User: The target is a PilZ domain-containing protein from unclassified Candidatus Omnitrophota.

Target sequence, possibly one domain of the protein: MVEKRKYIRLKAPIGVTYHLVKKHKRPRIHKSLVRNIGGGGMSLLVNDDLRAGDLLQLEIQIPHLEDPVVAVGEVVWFVRCQGAIPAAREAGLKFRDIRPGELHHILEYVHAVGIG

Starting minibinder: HREYLAPLTPELKEALEAAARRLGVPPPFPPSMTGNATARYTVDEDGEIIPFEAEQVSEEEYLEVLRAQ

Backbone model:
């Protein structure tokens, strides 16, 4: 009997730019890649002095979408593994402010790649 | 809210993953996060254990956290 294999389709890289909300008069703009994304939030690599609870203004470059998705995310977890770049952490964000149309774009993308 | 620093036991790891699922955010722990790890978290009035930070640490740091339990 042949056992079914689960094939995981590799996703195209999703760029994201972000800056801290209300922390600086001239916010530093950072660029990174989305590690995971869903309707309630996302994760990304960060390499600065962010803390849990910080609010980030996000611009998420969904593949094949002309304009970035704009959202505000709150840092709800960090994870750092040995062997990672010393300053780098993976951060998990909960979406706190996102327009329904922007959320729709995320949900369409997640549905499309998960169907594969 | 009180802050806790604890060994990242299988039980705590599962509790933190469940908390992330309830929020609808991606799961926090990669399969490669094994060995000596600790988590720092708070518990709010509803018993929620987020936000949190987790980190692989040296054996010395891990033992120190373990003794402080």
């Amino acid at each position: 009997m042949v056992e079914k294999r689960k094939y995981i389709r590799l996703k195209a890289p999703i760029g994201v730019t972000y800056h801290l909300v209300k922390k600086h008069k001239r916010p530093r703009i950072h660029k990174s890649l989305v590690r995971n994304i869903g309707g309630g939030g996302m994760s990304l690599l960060v390499n600065d002095d962010l803390r849990a609870g910080d609010l980030l203004q996000l611009e998420i470059q969904i593949p094949h979408l002309e304009d970035p998705v704009v959202a505000v995310g709150e840092v709800v977890w960090f994870v750092r593994c040995q062997g990672a770049i010393p300053a780098a952490r993976e951060a998990g964000l909960k979406f706190r402010d996102i327009r329904p149309g922007e959320l729709h774009h995320i949900l369409e993308y997640v549905h499309a790649v998960g169907i594969g | 809210h009180r802050e806790y620093l604890a060994p990242l036991t299988p039980e705590l790891k599962e509790a933190l993953e469940a908390a992330a699922r309830r929020l609808g955010v991606p799961p926090p722990f990669p399969p490669s996060m094994t060995g000596n790890a600790t988590a720092r978290y708070t518990v709010d009035e509803d018993g929620e254990i987020i936000p949190f930070e987790a980190e692989q640490v040296s054996e010395e740091e891990y033992l120190e956290v373990l003794r402080a339990q």

All structures and binding outcomes here are computed predictions, not laboratory measurements.

What does G24S+P28R do to the binder?

Reply: Both residues sit in a binder loop, where G24 grazes target G40 and G41, and P28 rests against target W77. The pair is predicted to weaken binding greatly. S24 keeps the faint contacts, but R28 lies near target R35, and binder P26 loses its packing with target G41 and M42. Charge repulsion may contribute, though the serine could also be costly.

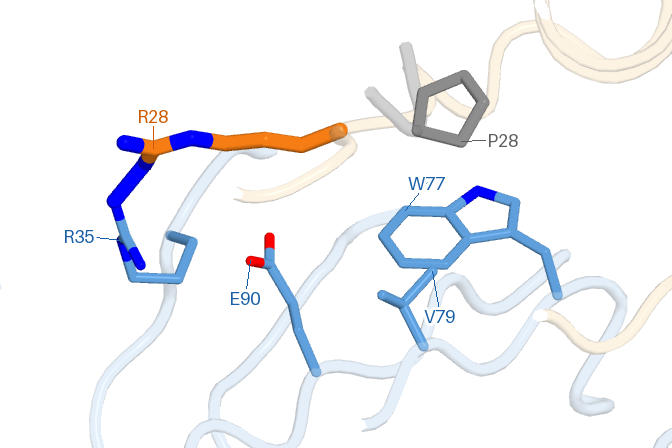
P28R with target R35, W77, V79 and E90, showing the old side chain in gray, the new one in orange and target residues in blue. These views use one predicted model apiece and draw its polar contacts as dashes; the text follows the consensus of the predictions, so the two can differ.

User: What about A20Q+S58D?

Reply: A20, in the binder's first helix, brushes target W77, while loop residue S58 has no consistent partner. This mutant scores far below the parent sequence and cannot be placed reliably on the target. Glutamine may crowd the space near W77, but its effect cannot be separated from that of S58D.

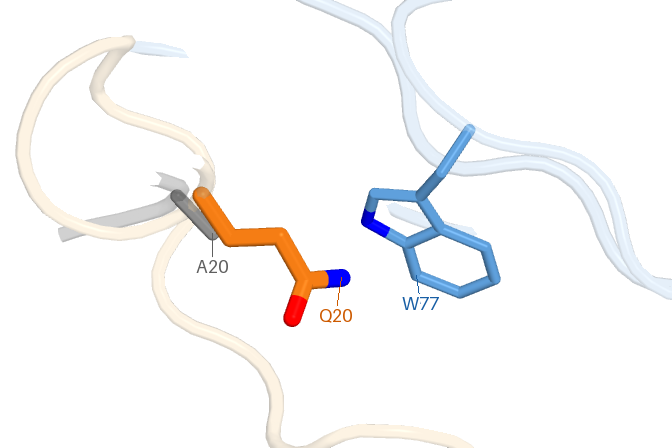
A20Q beside target W77.

User: How does P51L+F52L fare?

Reply: In the binder's third strand, P51 contacts target A52 and V76. Its neighbor F52 forms backbone hydrogen bonds with target V76 and F78 and lies against W77. Predicted binding is sharply reduced, and the binding mode becomes uncertain. Leucine can make the same backbone bonds as phenylalanine, so the missing aromatic ring is one suspect, alongside the change at 51.

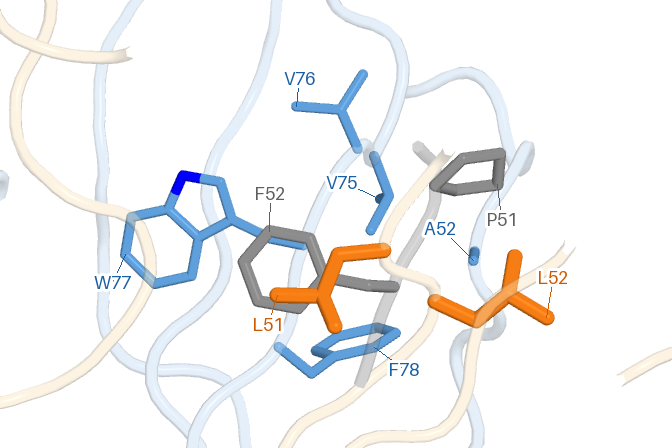
P51L+F52L laid onto the parent's pose, with target A52, V76, W77 and F78.

User: And P27V+E53D?

Reply: Binder P27, in the loop, only skims target W77, and E53, in the third strand, leans on target F78. Together the mutations are predicted to be very harmful, leaving no dependable model of the complex. Aspartate is one carbon shorter and might reach F78 poorly, or the branched valine might reshape the loop.

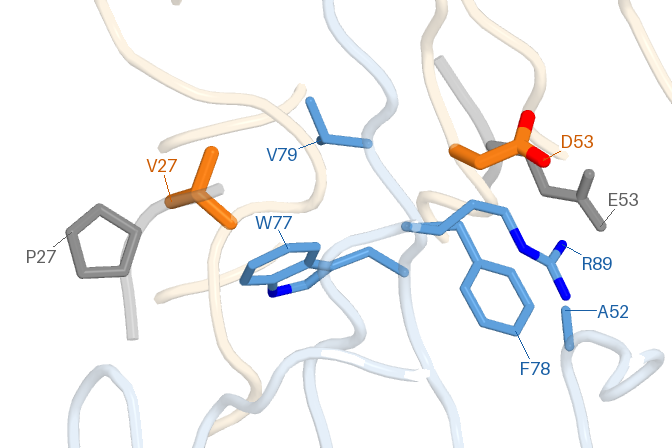
P27V+E53D laid onto the parent's pose, with target W77, F78 and R89.

User: What happens with I50V alone?

Reply: I50, in the binder's third strand, makes marginal contact with target V76. Predicted binding is essentially unchanged, and the parent sequence stays. The smaller valine has no stable target contact, suggesting that isoleucine's extra carbon contributes little here.

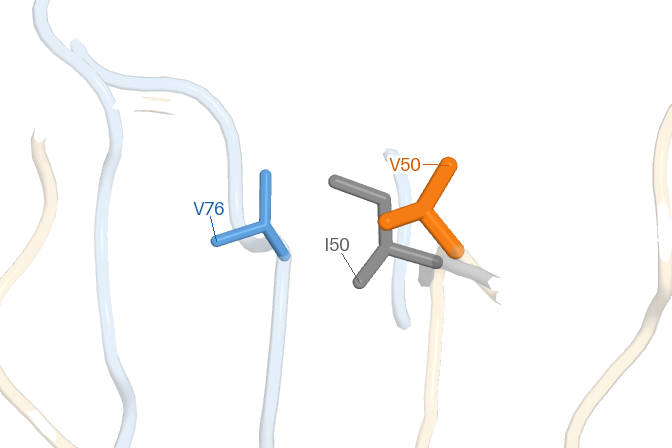
I50V beside target V76.

User: What does G24V do?

Reply: This binder glycine lightly touches target G40 and G41. The mutant scores far below the parent sequence. Yet V24 packs against target R5 and makes a backbone hydrogen bond to Y7, while binder P26 and P30 gain contacts with target Y7 and V79, respectively. These gains do not explain the result. The loop may need a backbone shape that glycine adopts more easily.

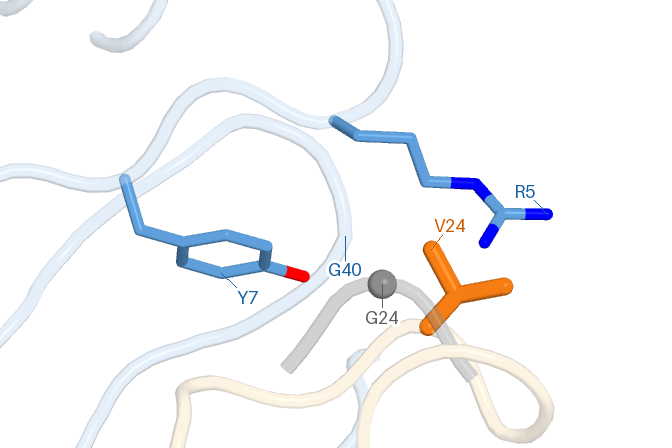
G24V with target R5, Y7 and G40.

User: How about A20K+F52H?

Reply: Both binder residues meet target W77, A20 faintly from the helix and F52 more fully from the paired strand. The combination is predicted to weaken binding severely, and no reliable arrangement emerges. Histidine is aromatic but smaller and more polar than phenylalanine, so it may suit the tryptophan less well. The long, charged lysine could also interfere.

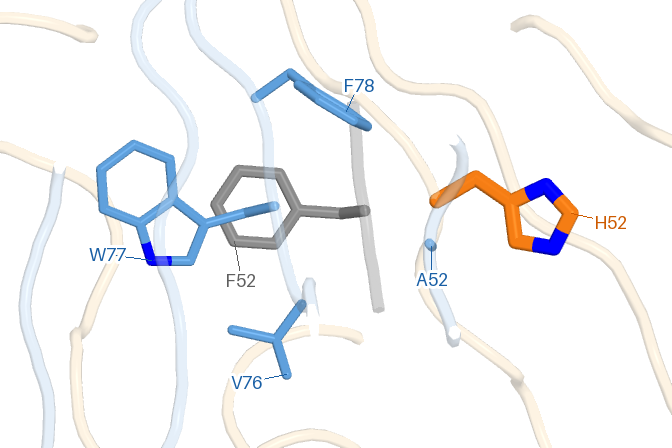
F52H with target A52, V76, W77 and F78.

User: What is predicted for L23A+P28E?

Reply: L23, in the binder's first helix, grazes target G40, V76 and K94, and binder P28 sits against target W77. Predicted binding is reduced. E28 forms a salt bridge with target R9, but A23 no longer reaches target V76. Binder P26 gains target Y7 while losing G41 and its backbone hydrogen bond to W77. The new charge pair may draw the loop out of place, although L23A could share the cost.

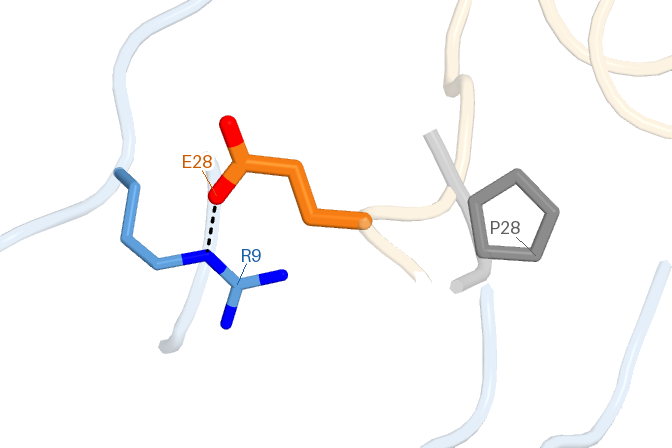
P28E and target R9, with the old binder laid onto the new pose.

User: And P26R?

Reply: Binder P26 nestles against target N36, G41, M42 and S43, and its backbone hydrogen-bonds to W77. Arginine here is predicted to be very harmful, and the binder's position becomes uncertain. A compact, rigid proline probably fits this patch and holds the loop in shape in a way that a long, charged side chain cannot.

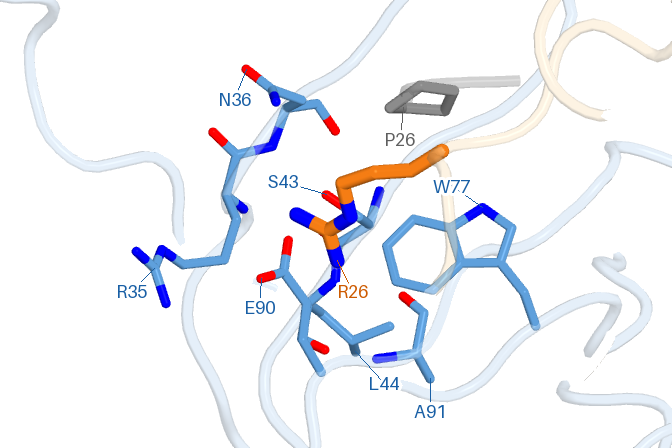
P26R laid onto the parent's pose, with target R35, N36, S43 and W77.

User: What comes of V25A+E53D?

Reply: From the binder loop, V25 contacts target V76, W77, L93 and K94, while strand residue E53 lies along target F78. The mutant scores far below the parent sequence, with no trustworthy placement. Alanine may leave a largely hydrophobic patch underfilled. However, both mutants carrying E53D fare badly, so the loss cannot be assigned to V25A alone.

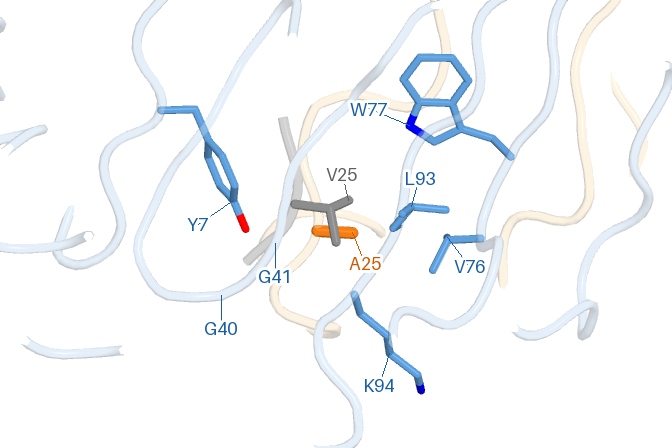
V25A with target V76, W77, L93 and K94.

User: How does P27Q fare?

Reply: Binder P27 has only a glancing contact with target W77. The mutation is predicted to strengthen binding, and this mutant becomes the parent sequence. Q27 touches W77 just as lightly, so the contacts do not explain the gain. Removing one of three consecutive prolines may let the loop settle more comfortably.

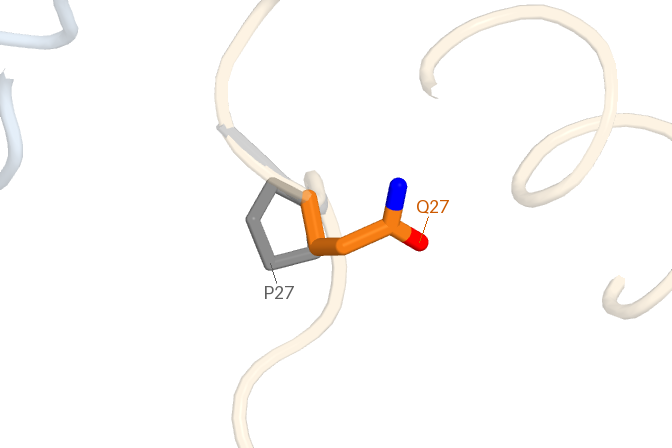
P27Q, with no target residue close enough to be drawn.

User: What about G24N+E55D?

Reply: Binder G24 skims target G40 and G41. In the current parent, strand residue E55 packs against target R80 and forms a salt bridge with it. Predicted binding is greatly reduced, and the model settles on no clear complex. Aspartate keeps the charge but may lack the reach, and every replacement tried for G24 accompanies a large loss, consistent with a need for glycine.

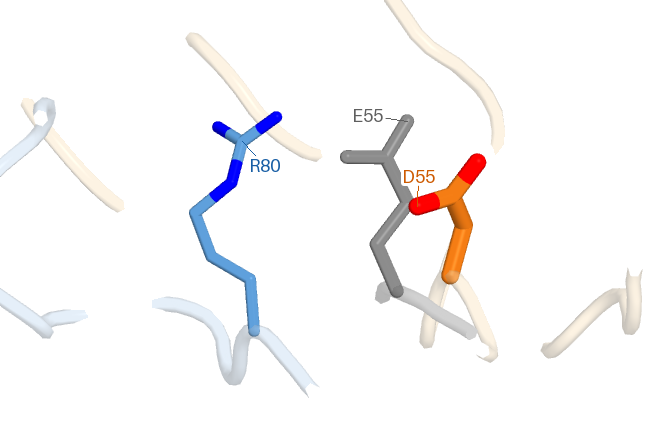
E55D laid onto the parent's pose, beside target R80.

User: And M33Q?

Reply: M33, in a binder loop, rests on target V79. Glutamine is predicted to weaken binding greatly, leaving the new contacts uncertain. It is similar in length to methionine, but its polar amide is probably a poor partner for the hydrophobic valine.

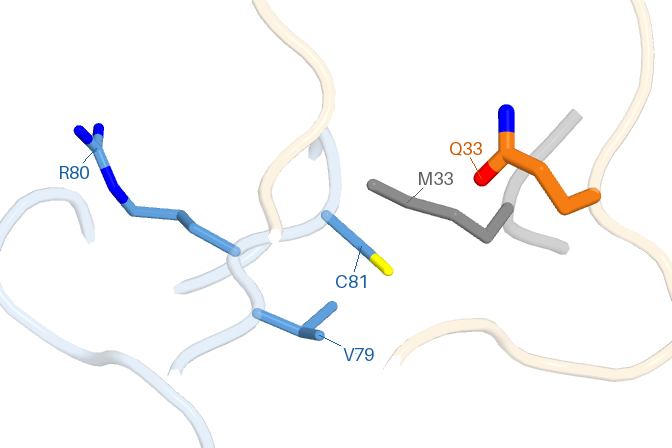
M33Q laid onto the parent's pose, with target V79, R80 and C81.

User: What does F52L+A54D do?

Reply: Both binder residues pair with the target strand through backbone hydrogen bonds, F52 with V76 and F78, and A54 with F78 and R80. F52 also contacts target W77. This mutant scores far below the parent sequence and has no convincing bound position. Aspartate generally favors strands poorly and might disrupt the pairing, while F52L again removes the aromatic ring. Either could be responsible.

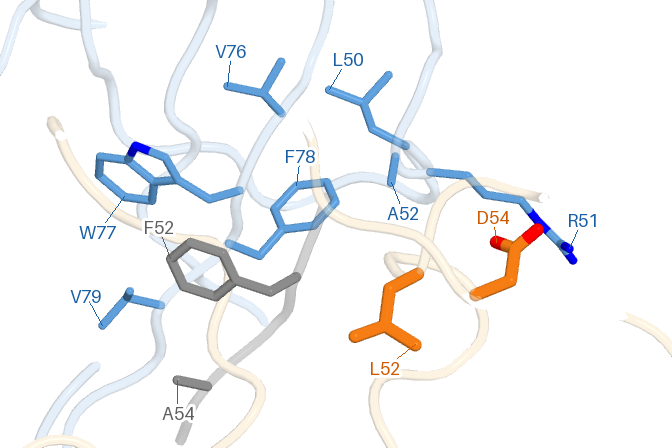
F52L+A54D laid onto the parent's pose, with target V76, W77, F78 and V79.

User: How about P26L+F29Y?

Reply: In the binder loop, P26 fits against target N36 and G41 through S43, and F29 contacts target V79. The pair is predicted to be very harmful, with no reliable complex to inspect. Losing proline's shape would agree with the P26R result, though tyrosine's added hydroxyl may also be unwelcome near V79.

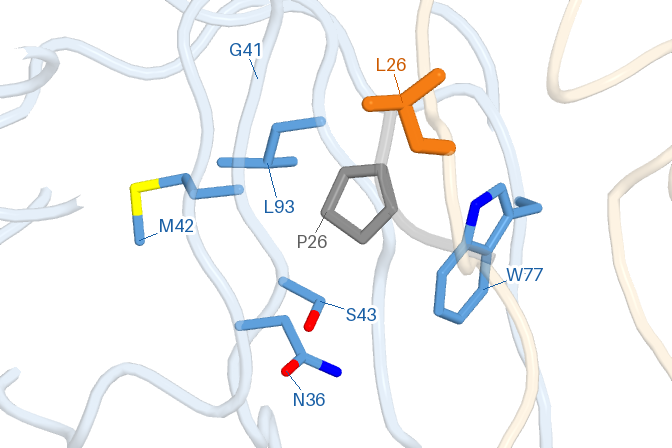
P26L laid onto the parent's pose, with target N36, G41, M42, S43 and W77.

User: What happens with I50V+P51A?

Reply: In this parent's third strand, I50 and P51 both pack against target V76, and P51 also meets target A52. Predicted binding is improved, and both mutations join the parent sequence. The new residues touch those partners only lightly. Binder V25 gains target L93, while binder L23 loses its packing with target V76 and its hydrogen bond to K94.

Alanine restores the backbone NH that proline lacks and may allow a more regular strand. I50V alone is predicted to be harmless, which points toward P51A, but that comparison comes from a different parent.

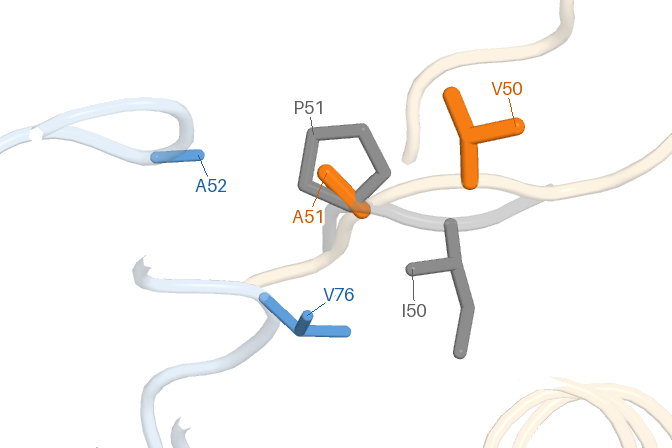
I50V+P51A with target A52 and V76.

User: And M33I?

Reply: Binder M33 now contacts both target V79 and C81. The mutant scores far below the parent sequence. I33 keeps V79 but loses C81, and contacts shift elsewhere: binder L23 gains target V76, V25 trades target V76 for W77, and P26 loses target N36 and G41. Together with M33Q, this suggests that the position needs both hydrophobicity and methionine's unbranched reach.

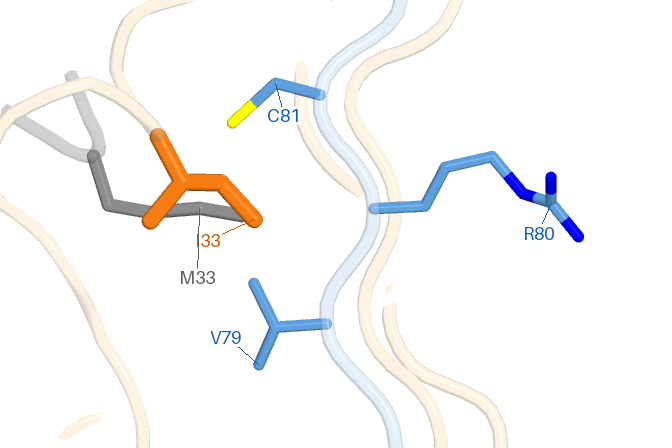
M33I with target V79, R80 and C81.

User: Which design is best overall, and what does this target want from a binder?

Reply: The best carries P27Q+I50V+P51A. It scores far above the starting design and has a confidently predicted interface.

Its sequence is: HREYLAPLTPELKEALEAAARRLGVPQPFPPSMTGNATARYTVDEDGEIVAFEAEQVSEEEYLEVLRAQ

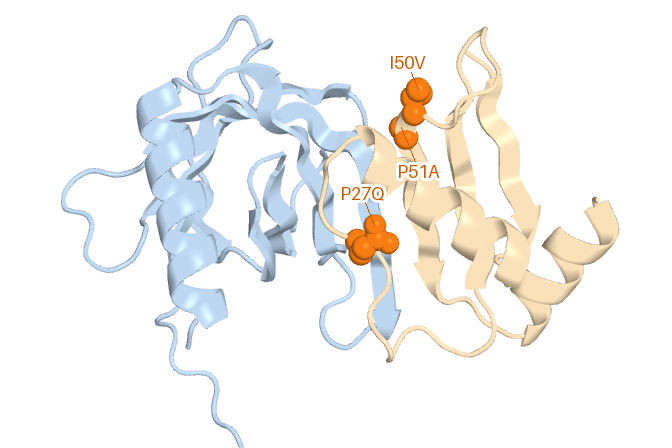
The final complex, with the target in pale blue, the binder in pale orange and side chains that differ from the start as orange spheres.

The predictions favor a binder that holds the target strand around W77 in two ways. One is strand pairing, through backbone hydrogen bonds from binder F52, A54 and Q56 to target V76, F78 and R80. The favored strand has phenylalanine at 52 against target W77 and small alanines at 51 and 54. It also keeps glutamates at 53 and 55, the first contacting target F78 and forming a salt bridge with R89, the second lying against R80. These side-chain preferences are tentative because they come from paired mutations.

The other is a largely hydrophobic loop. Here the predictions favor glycine at 24, valine at 25 against target V76, L93 and K94, and proline at 26 against target N36 and G41 through S43. Binder P28 and F29 cover target W77 and V79, and a long, nonpolar methionine at 33 spans target V79 and C81. Single mutations support the choices at 24, 26 and 33 most directly.

The predictions disfavor bulk at binder positions 24 and 26 and a polar or branched residue at 33. Less certainly, they disfavor charge at 28 and aspartate along the paired strand. The predicted gains come at the edges of the interface, in mutants that replace prolines at 27 and 51 while preserving the main contacts beside them.